# Antibody Fv variants against Cmr5

The target is the bacterial CRISPR type III-B/RAMP module-associated protein Cmr5.

Target sequence: MMTRDQCYAQAAHKRVSDLKQKYEQEEQKLKTYGSMAHKLPVLIRSAGLAQALTFLYARQLGLQGQLLTHLAETIGKEDDAHLLKDARNAPLREYMRLTQQVLDALLWYKRFAQSVLGVQPGEQTEEEVIENG

Starting Fv, numbered sequentially along each chain: VH: QVQLVQSGAEVKKPGSSVKVSCKASGGNLNKIVISWVRQAPGQGLEYLGWININYGIKKYNEKFKGRVTITADKSTSTAYMELSSLRSEDTAVYYCARNSDSSDIASLFAYWGQGTMVTVSS VL: DVVMTQSPLSLPVTLGQPASISCRSSQSIEELGGETLLYWFQQRPGQSPRRLIYKVSNRDSGVPDRFSGSGSGTDFTLKISRVEAEDVGVYYCMQMYLLRGTFGQGTKLEIK

The two are predicted to dock like this:
């Protein structure tokens, strides 16, 4: 029987490793995903879960948007739309619980973004350059 | 310039399947997201789903879950939509549409293909 | 599912006069950040659809400035300030709230 944290670690490792394998020749796209994994916990703490997940939702068409799907699956939500809906509509007690679940999962996504994808905090991505330019 | 070229018209029997292709050219070929929309004769538009060609990331309209399969071939910048168990109600023009080189959802549907008529008749 | 209801369904208009098309959603489609994924499309007779407007009010490149979009919450409007002959066609609104996109039923604009 695995703990919740062990389940999160296993789910995150599998998903990040699958991305690495699938996109290994597309380093800038992997950096986009990994950079988002580093940014999202900071955004959650500063702006709250609902706004942070909405920011990620707006980028759903690109590889960094897949992090929303990965988080939903990791914490046991049916899909990314259900996670987003719950974050927007949950009563305070459930909202706080959901926030903790997402942050706990993100500890592993951050670690594997660094250890598996080689993406460090603060790296500028190709998508950020295009959007700012 | 961005262009979407779809495969030719098809006539199919009930119970069979059809696979429509949509080849993208021009613009940034590494950021292609293809949406599929259909329009029955004299009717409105109906959304089917989308695929990011480069990653295989896709979403389906839940109404068509199980009957629609959306796929892509990155090497040819081509998306495919396959509809199975065809019925006469599936007679429609099937359109593909491309995003405007952004990962933002707002960029969807920026450019449209010419349409593919699929006729289902016995 | 969010149902998008357009009115009118048929819109006869005199050349040079304004036209207004309403689109109403069955629930609010506004995202928490205040952003609303609402699109307007034009389909001229015998042609593919063409995107006119995204995010309620942003005109696509090449769309004449006589087209404008507005609205919030559940009520949205496409306006054409002076209708021209090439504006004949069917106009659709569409929303992408929570990745569950739906179209309105369409408004046929025609010259009387």
């Amino acid at each position: 029987m695995m703990t919740r944290d062990q389940c999160y670690a296993q789910a995150a490792h599998k998903r990040v490793s699958d991305l690495k394998q699938k996109y290994e020749q597309e380093e800038q796209k992997l950096k986009t995903y990994g950079s988002m994994a580093h940014k999202l916990p900071v955004l959650i703490r500063s702006a709250g879960l609902a706004q942070a997940l909405t920011f990620l939702y707006a980028r759903q068409l690109g590889l960094q948007g897949q992090l929303l799907t990965h988080l939903a699956e990791t914490i046991g939500k049916e899909d990314d739309a259900h996670l987003l809906k719950d974050a927007r509509n949950a009563p305070l007690r459930e909202y706080m619980r959901l926030t903790q679940q997402v942050l706990d999962a993100l500890l592993w996504y951050k670690r594997f973004a660094q250890s598996v994808l080689g993406v460090q905090p603060g790296e500028q991505t190709e998508e950020e350059v295009i959007e700012n330019g | 310039q961005v262009q979407l070229v779809q495969s030719g018209a098809e006539v199919k029997k009930p119970g069979s399947s059809v696979k429509v292709s949509c080849k993208a050219s021009g613009g940034n070929l590494n950021k292609i997201v293809i949406s599929w929309v259909r329009q029955a004769p004299g009717q409105g538009l109906e959304y089917l789903g989308w695929i990011n060609i480069n990653y295989g990331i896709k979403k389906y309209n839940e109404k068509f879950k199980g009957r629609v399969t959306i796929t892509a071939d990155k090497s040819t910048s081509t998306a495919y939509m396959e509809l199975s168990s065809l019925r006469s109600e599936d007679t429609a023009v099937y359109y593909c549409a491309r995003n405007s080189d952004s990962s933002d959802i707002a960029s969807l549907f920026a450019y449209w293909g010419q349409g593919t008529m699929v006729t289902v008749s016995s | 599912d969010v149902v998008m209801t357009q009115s009118p369904l048929s819109l006869p208009v005199t050349l040079g006069q304004p036209a207004s098309i309403s689109c109403r959603s069955s629930q609010s489609i506004e995202e928490l950040g205040g952003e609303t994924l609402l699109y307007w499309f034009q389909q001229r007779p015998g042609q593919s659809p063409r995107r006119l407007i995204y995010k309620v009010s942003n005109r696509d490149s090449g769309v004449p400035d006589r087209f404008s979009g507005s609205g919030s919450g559940t009520d949205f409007t496409l306006k054409i300030s002076r209708v021209e002959a090439e504006d004949v066609g069917v106009y659709y609104c569409m929303q992408m709230y929570l990745l569950r996109g739906t179209f309105g039923q369409g408004t046929k604009l025609e010259i009387k």

All structures and binding outcomes here are computational predictions, and none has been measured.

## 1. VH Asn30→Val + VL Glu31→Asp

This variant is about as likely to bind as the starting design, by the model, and is not kept. In CDR-H1, VH Asn30 only grazes target Lys29, while VL Glu31 in CDR-L1 forms a salt bridge with target Arg88. Aspartate keeps the charge with less reach, but the variant cannot be placed reliably, so the bridge's fate is unknown.

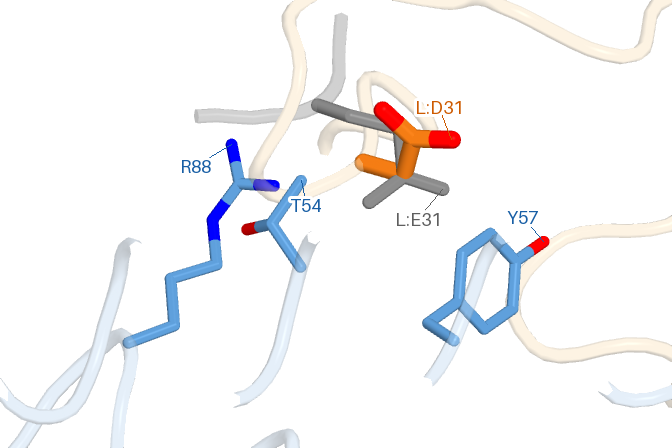
VL Glu31→Asp, with the old side chain gray, the new one orange, and target Thr54, Tyr57 and Arg88 blue. Dashes in these pictures mark polar contacts in a single prediction; only those that persist from model to model count as bonds in the text.

## 2. VH Ile105→Tyr + VH Leu108→Val

The modelled interaction gets weaker. Both original CDR-H3 residues lie against target Leu61, and VH Ile105 also touches target Tyr57 and shares a backbone hydrogen bond with target Ala58. Enlarging one side chain and shortening the other may spoil this hydrophobic fit, though there is no dependable pose to check.

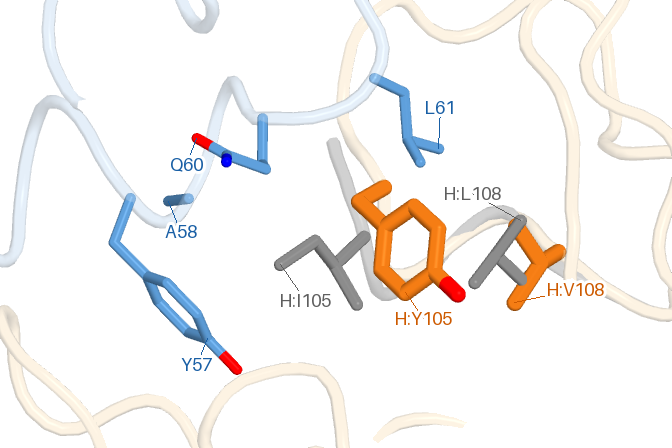
VH Ile105→Tyr + VH Leu108→Val, overlaid on the earlier pose, with target Tyr57, Ala58, Gln60 and Leu61.

## 3. VH Trp50→Lys + VH Ile57→Met + VL Leu32→Trp

By the model, this combination is less likely to bind. In CDR-H2, VH Trp50 covers target Gln60 and Leu61, and VH Ile57 meets target Leu63 and Gln66. VL Leu32 rests on target Ala50 and Arg88. The new contacts are uncertain, but either a charge beside target Leu61 or crowding at VL position 32 could be costly.

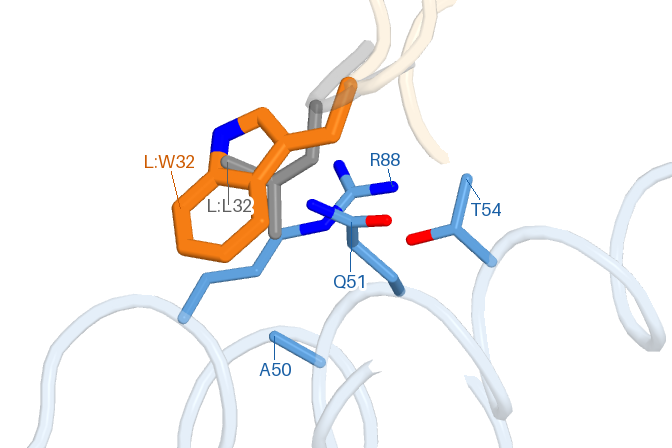
VL Leu32→Trp with target Ala50, Gln51, Thr54 and Arg88.

## 4. VH Tyr55→Trp + VH Lys59→Asp + VH Ser107→Glu

Predicted binding weakens, leaving the start as the best design so far. VH Tyr55 sits among target Tyr23, Lys29, Gly62 and Leu63, VH Lys59 pairs with target Asp80, and VH Ser107 brushes target Leu61. Reversing the lysine's charge could turn attraction into repulsion. With no reliable pose, however, the larger ring and added glutamate remain suspects too.

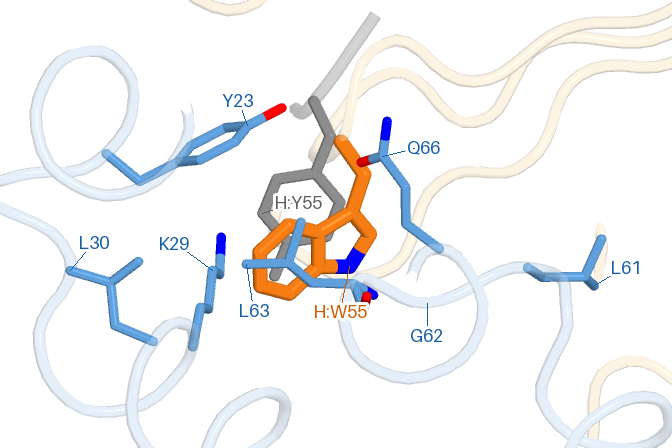
VH Tyr55→Trp, overlaid on the earlier pose, with target Tyr23, Lys29, Gly62 and Leu63.

## 5. VH Ser103→Tyr + VL Glu31→Thr

The modelled interaction gets stronger, and both mutations are carried forward. In CDR-H3, VH Ser103 hydrogen-bonds to target Glu127 and the Leu61 backbone, whereas tyrosine lies against both and Gly62. VL Thr31 gives up the salt bridge to target Arg88 and touches target Tyr57, which VL Leu99 no longer packs against. Broader packing may outweigh the lost polar contacts, but neither mutation can be credited alone.

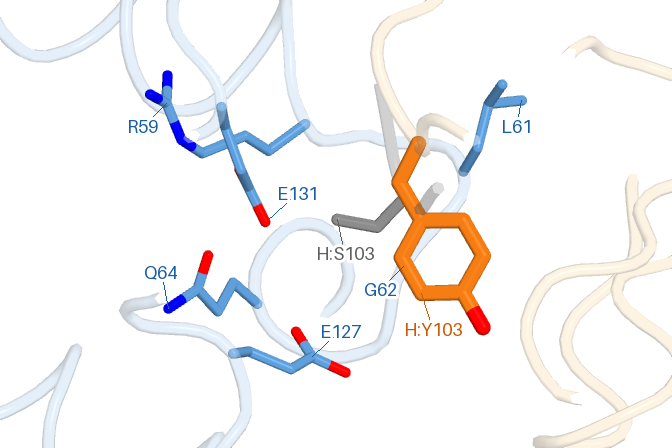
VH Ser103→Tyr with target Leu61, Gly62 and Glu127.

## 6. VL Leu32→Ala + VL Leu99→Gly

This variant is far more likely to bind, by the model, and becomes the best design so far. VL Ala32 still reaches target Ala50 and Arg88, while VL Gly99 in CDR-L3 loses the leucine's contact with target Gln60. VH Tyr103 gains a backbone hydrogen bond with target Leu61, although VL Thr31 and Leu98 lose contacts to target Tyr57. Smaller side chains may let the loops settle better, but the contacts do not explain so large a gain.

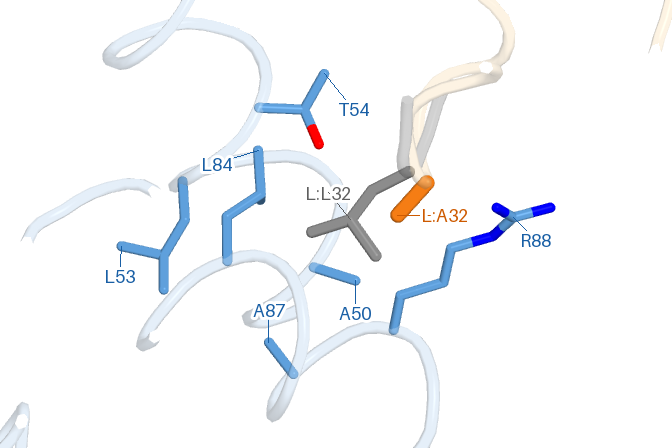
VL Leu32→Ala with target Ala50, Thr54, Leu84 and Arg88.

## 7. VH Asp104→Glu + VL Asp60→Ala

Predicted binding is essentially unchanged, so the pair is not kept. In CDR-H3, VH Asp104 rests on target Ala58, and the longer glutamate reaches target Arg59 to form a salt bridge. VL position 60, in CDR-L2, makes no steady contact either way. An added salt bridge need not bring a net gain, perhaps because pairing charges means shedding some of their water.

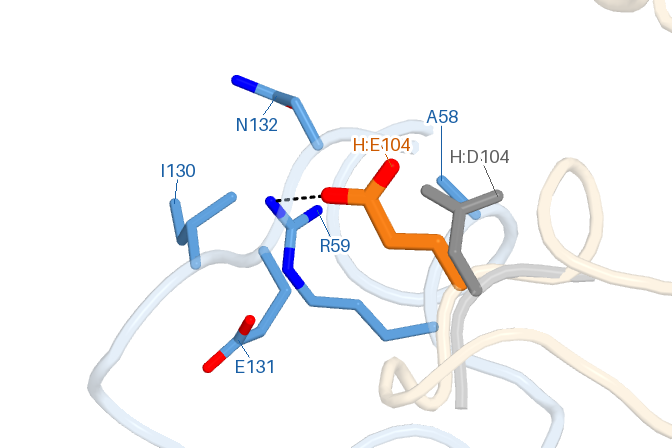
VH Asp104→Glu with target Ala58, Arg59 and Glu131.

## 8. VH Asp104→Leu + VL Ala32→Leu

The model finds little difference, and the best design so far stands. VH Leu104 keeps the contact with target Ala58 and adds Arg59, while VL Leu32 touches target Ala50 but not Arg88. Restoring this leucine without an evident penalty hints that VL Gly99 matters more in variant 6, although VH Leu104 could be masking a cost.

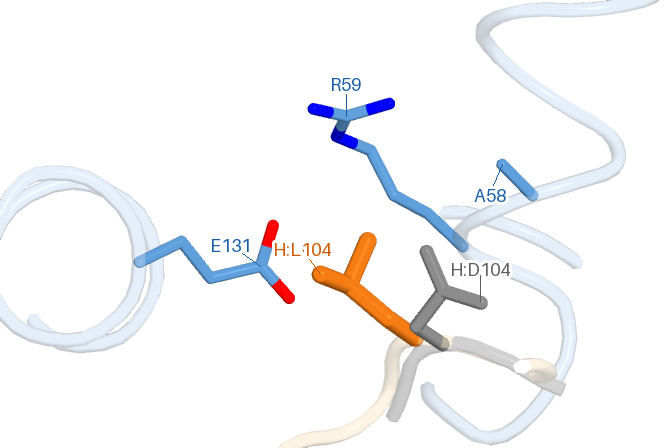
VH Asp104→Leu with target Ala58, Arg59 and Glu131.

## 9. VH Val33→Ala + VH Asp104→Ser + VH Ser107→Phe

Here the modelled interaction gets much weaker. VH Ala33 in CDR-H1 still meets target Leu61, but with less hydrophobic surface to offer. VH Ser104 only skims target Ala58 and its surroundings, and VH Phe107 lacks even the serine's light touch on target Leu61. VH Lys59 also loses a hydrogen bond to target Gln60. Looser packing around this target loop is a plausible cause.

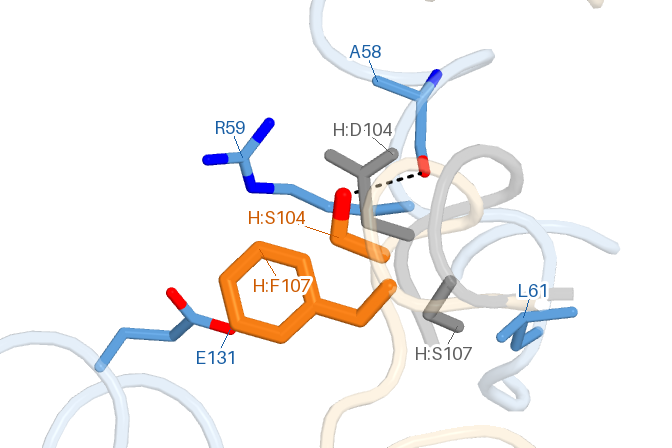
VH Asp104→Ser + VH Ser107→Phe with target Ala58, Arg59, Leu61 and Glu131.

## 10. VH Leu108→Asp + VL Tyr97→Arg

Binding becomes far less likely, by the model, and the Fv adopts a different pose. VH Leu108 lies against target Leu61, whereas the aspartate pairs with target Lys22. VL Tyr97 contacts target Tyr57 and Leu84, but the arginine finds no steady partner. Both sites offer largely nonpolar surfaces, which probably cannot compensate for burying a charge.

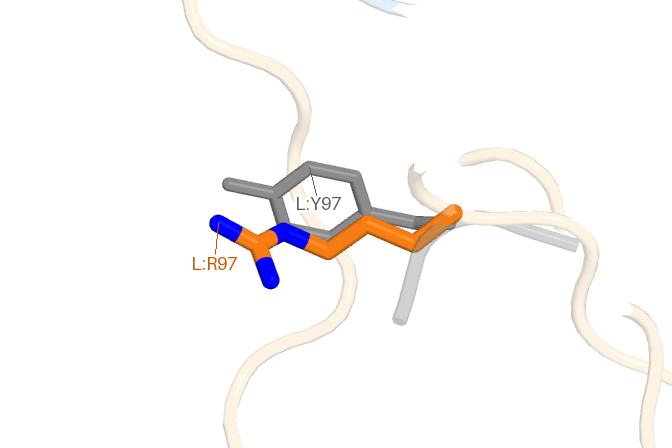
VL Tyr97→Arg, with the old binder overlaid on the new pose and no target residue near enough to draw.

## 11. VH Gly56→Glu + VH Asp104→Glu + VL Thr31→Leu

Together these mutations strengthen the modelled interaction, and all are carried forward. In CDR-H2, a glancing contact between VH Gly56 and target Lys22 becomes a backbone hydrogen bond. VH Glu104 bridges to target Arg59, and VL Leu31 extends the threonine's packing on target Thr54 to include Tyr57. The same bridge brings no net gain in variant 7, so the other mutations, or the combination, may be responsible.

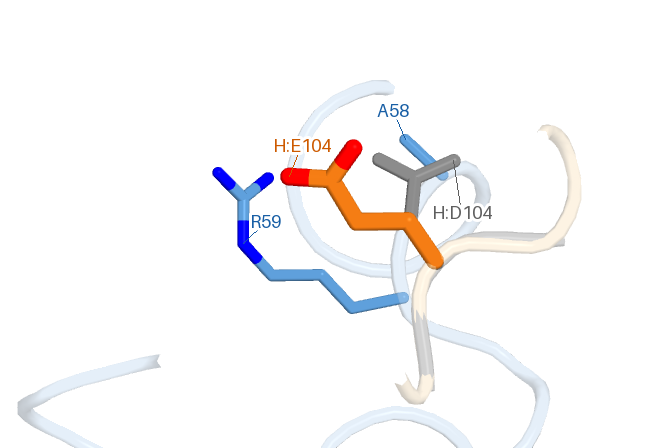
VH Asp104→Glu with target Ala58 and Arg59.

## 12. VH Trp50→Tyr + VH Glu104→Val + VL Ala32→Tyr

The model makes this variant less likely to bind than the best design so far. VH Tyr50 stays on target Leu61 but trades packing on Gln60 for a hydrogen bond. VH Val104 touches target Glu131 and cannot pair with Arg59, while VL Tyr32 adds target Gln51. VH Glu56 loses its bond to target Lys22. The new contacts apparently fail to repay these losses.

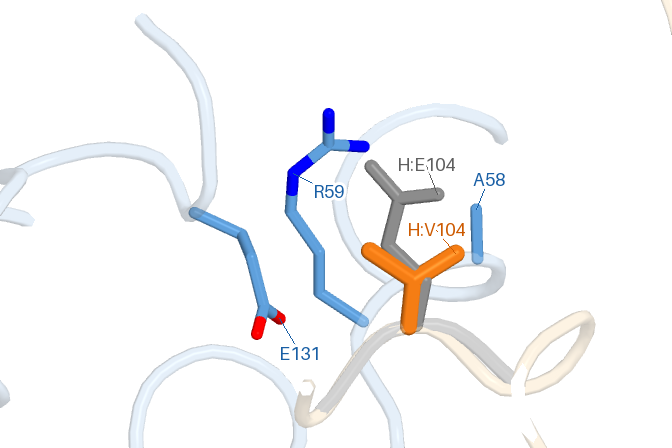
VH Glu104→Val with target Ala58, Arg59 and Glu131.

## 13. VH Trp50→Tyr + VH Ile105→Tyr

Predicted binding weakens sharply. VH Tyr50 keeps target Leu61 but loses Gln60. VH Tyr105 retains the backbone bond to target Ala58 and spreads over Tyr57, Gln60 and Leu61. Elsewhere VL Arg100 gains a salt bridge with target Asp79, while VH Lys59 releases target Gln60 and VL Ala32 leaves target Ala50. The bulkier VH Tyr105 may shift the interface, which would fit variant 2, but it is never tested alone.

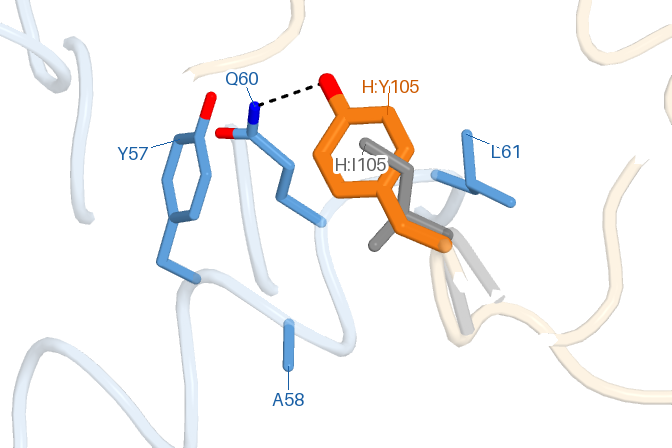
VH Ile105→Tyr with target Tyr57, Ala58, Gln60 and Leu61.

## 14. VH Lys59→Gln + VH Glu104→Trp

With this pair, the modelled interaction is weaker. VH Gln59 preserves the hydrogen bond to target Gln60 but not the salt bridge to Asp80. VH Trp104 replaces the bridge to target Arg59 with packing, and also hydrogen-bonds to target Glu131. The bond from VH Glu56 to target Lys22 disappears too. Neutral contacts seem a poor exchange for losing these charge pairs together.

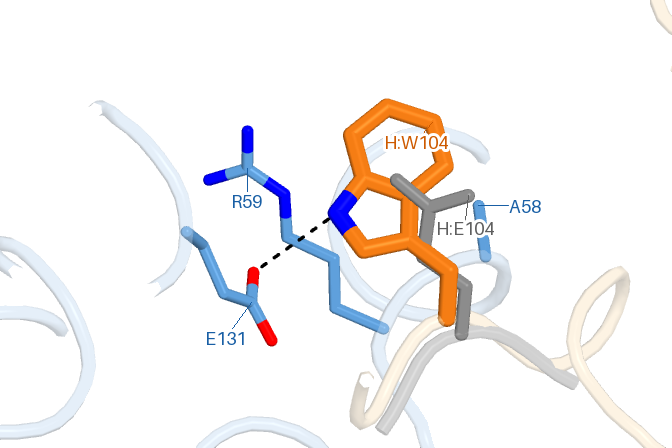
VH Glu104→Trp with target Ala58, Arg59 and Glu131.

## 15. VH Val33→Met + VH Tyr55→Ser

By the model, this variant is much less likely to bind. VH Met33 still touches target Leu61. VH Ser55 keeps the backbone hydrogen bond to target Tyr23 and rests against it, but lacks the ring that covers target Lys29, Gly62 and Leu63. Hydrogen bonds to target Lys22 and Gln60 also go. The missing ring is a likely cause, though methionine may contribute.

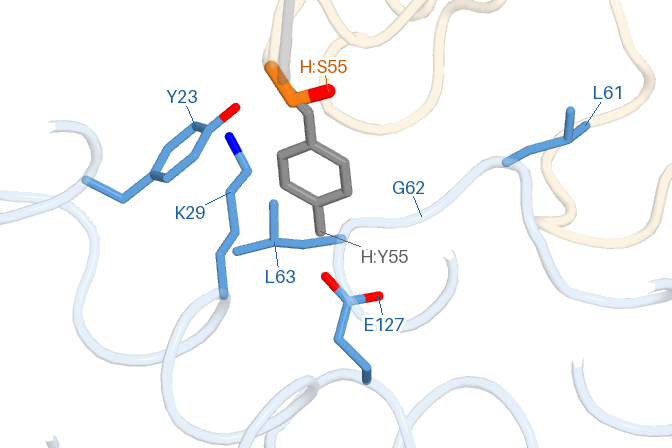
VH Tyr55→Ser with target Tyr23, Lys29, Gly62 and Leu63.

## The best design and what Cmr5 favors

Variant 11 is the best overall and is far more likely to bind than the start, by the model. It carries VH Gly56→Glu + VH Ser103→Tyr + VH Asp104→Glu + VL Glu31→Leu + VL Leu32→Ala + VL Leu99→Gly.

Final sequence: VH: QVQLVQSGAEVKKPGSSVKVSCKASGGNLNKIVISWVRQAPGQGLEYLGWININYEIKKYNEKFKGRVTITADKSTSTAYMELSSLRSEDTAVYYCARNSDSYEIASLFAYWGQGTMVTVSS VL: DVVMTQSPLSLPVTLGQPASISCRSSQSIELAGGETLLYWFQQRPGQSPRRLIYKVSNRDSGVPDRFSGSGSGTDFTLKISRVEAEDVGVYYCMQMYLGRGTFGQGTKLEIK

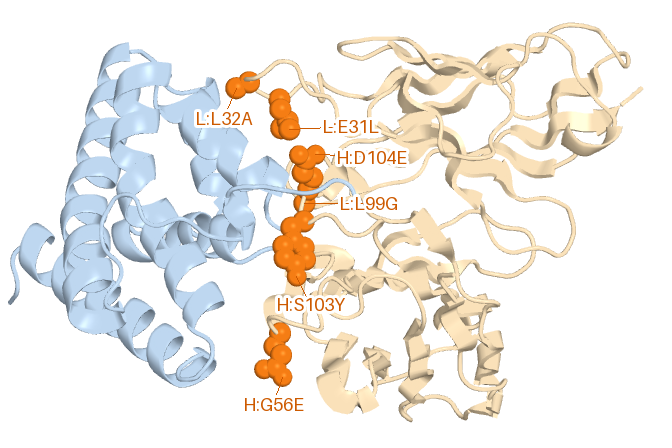
The final complex, with the target pale blue, the binder pale orange and side chains that differ from the start as orange spheres.

The confidently predicted interface centers on the target's Gln60–Gly62 loop. The predictions favor surrounding target Leu61 with hydrophobic and aromatic side chains: VH Val33, Trp50, Tyr103 and Leu108. VH Asn52 and Tyr103 hydrogen-bond to its backbone, while VH Tyr55, Ile57 and Ile105 cover the neighboring surface.

Around this core, they favor complementary charges, with VH Lys59 facing target Asp80 and, less decisively, VH Glu104 facing target Arg59. The preferred VL places Leu31 and Leu98 against target Tyr57, retains Tyr97, and is small at positions 32 and 99, although leucine at 32 can be tolerated.

Because the mutations come in groups, the warnings are inferences. The predictions disfavor charges at VH 50, VH 108 or VL 97, tyrosine at VH 50 or 105, a small residue at VH 55, and loss of the positive charge at VH 59.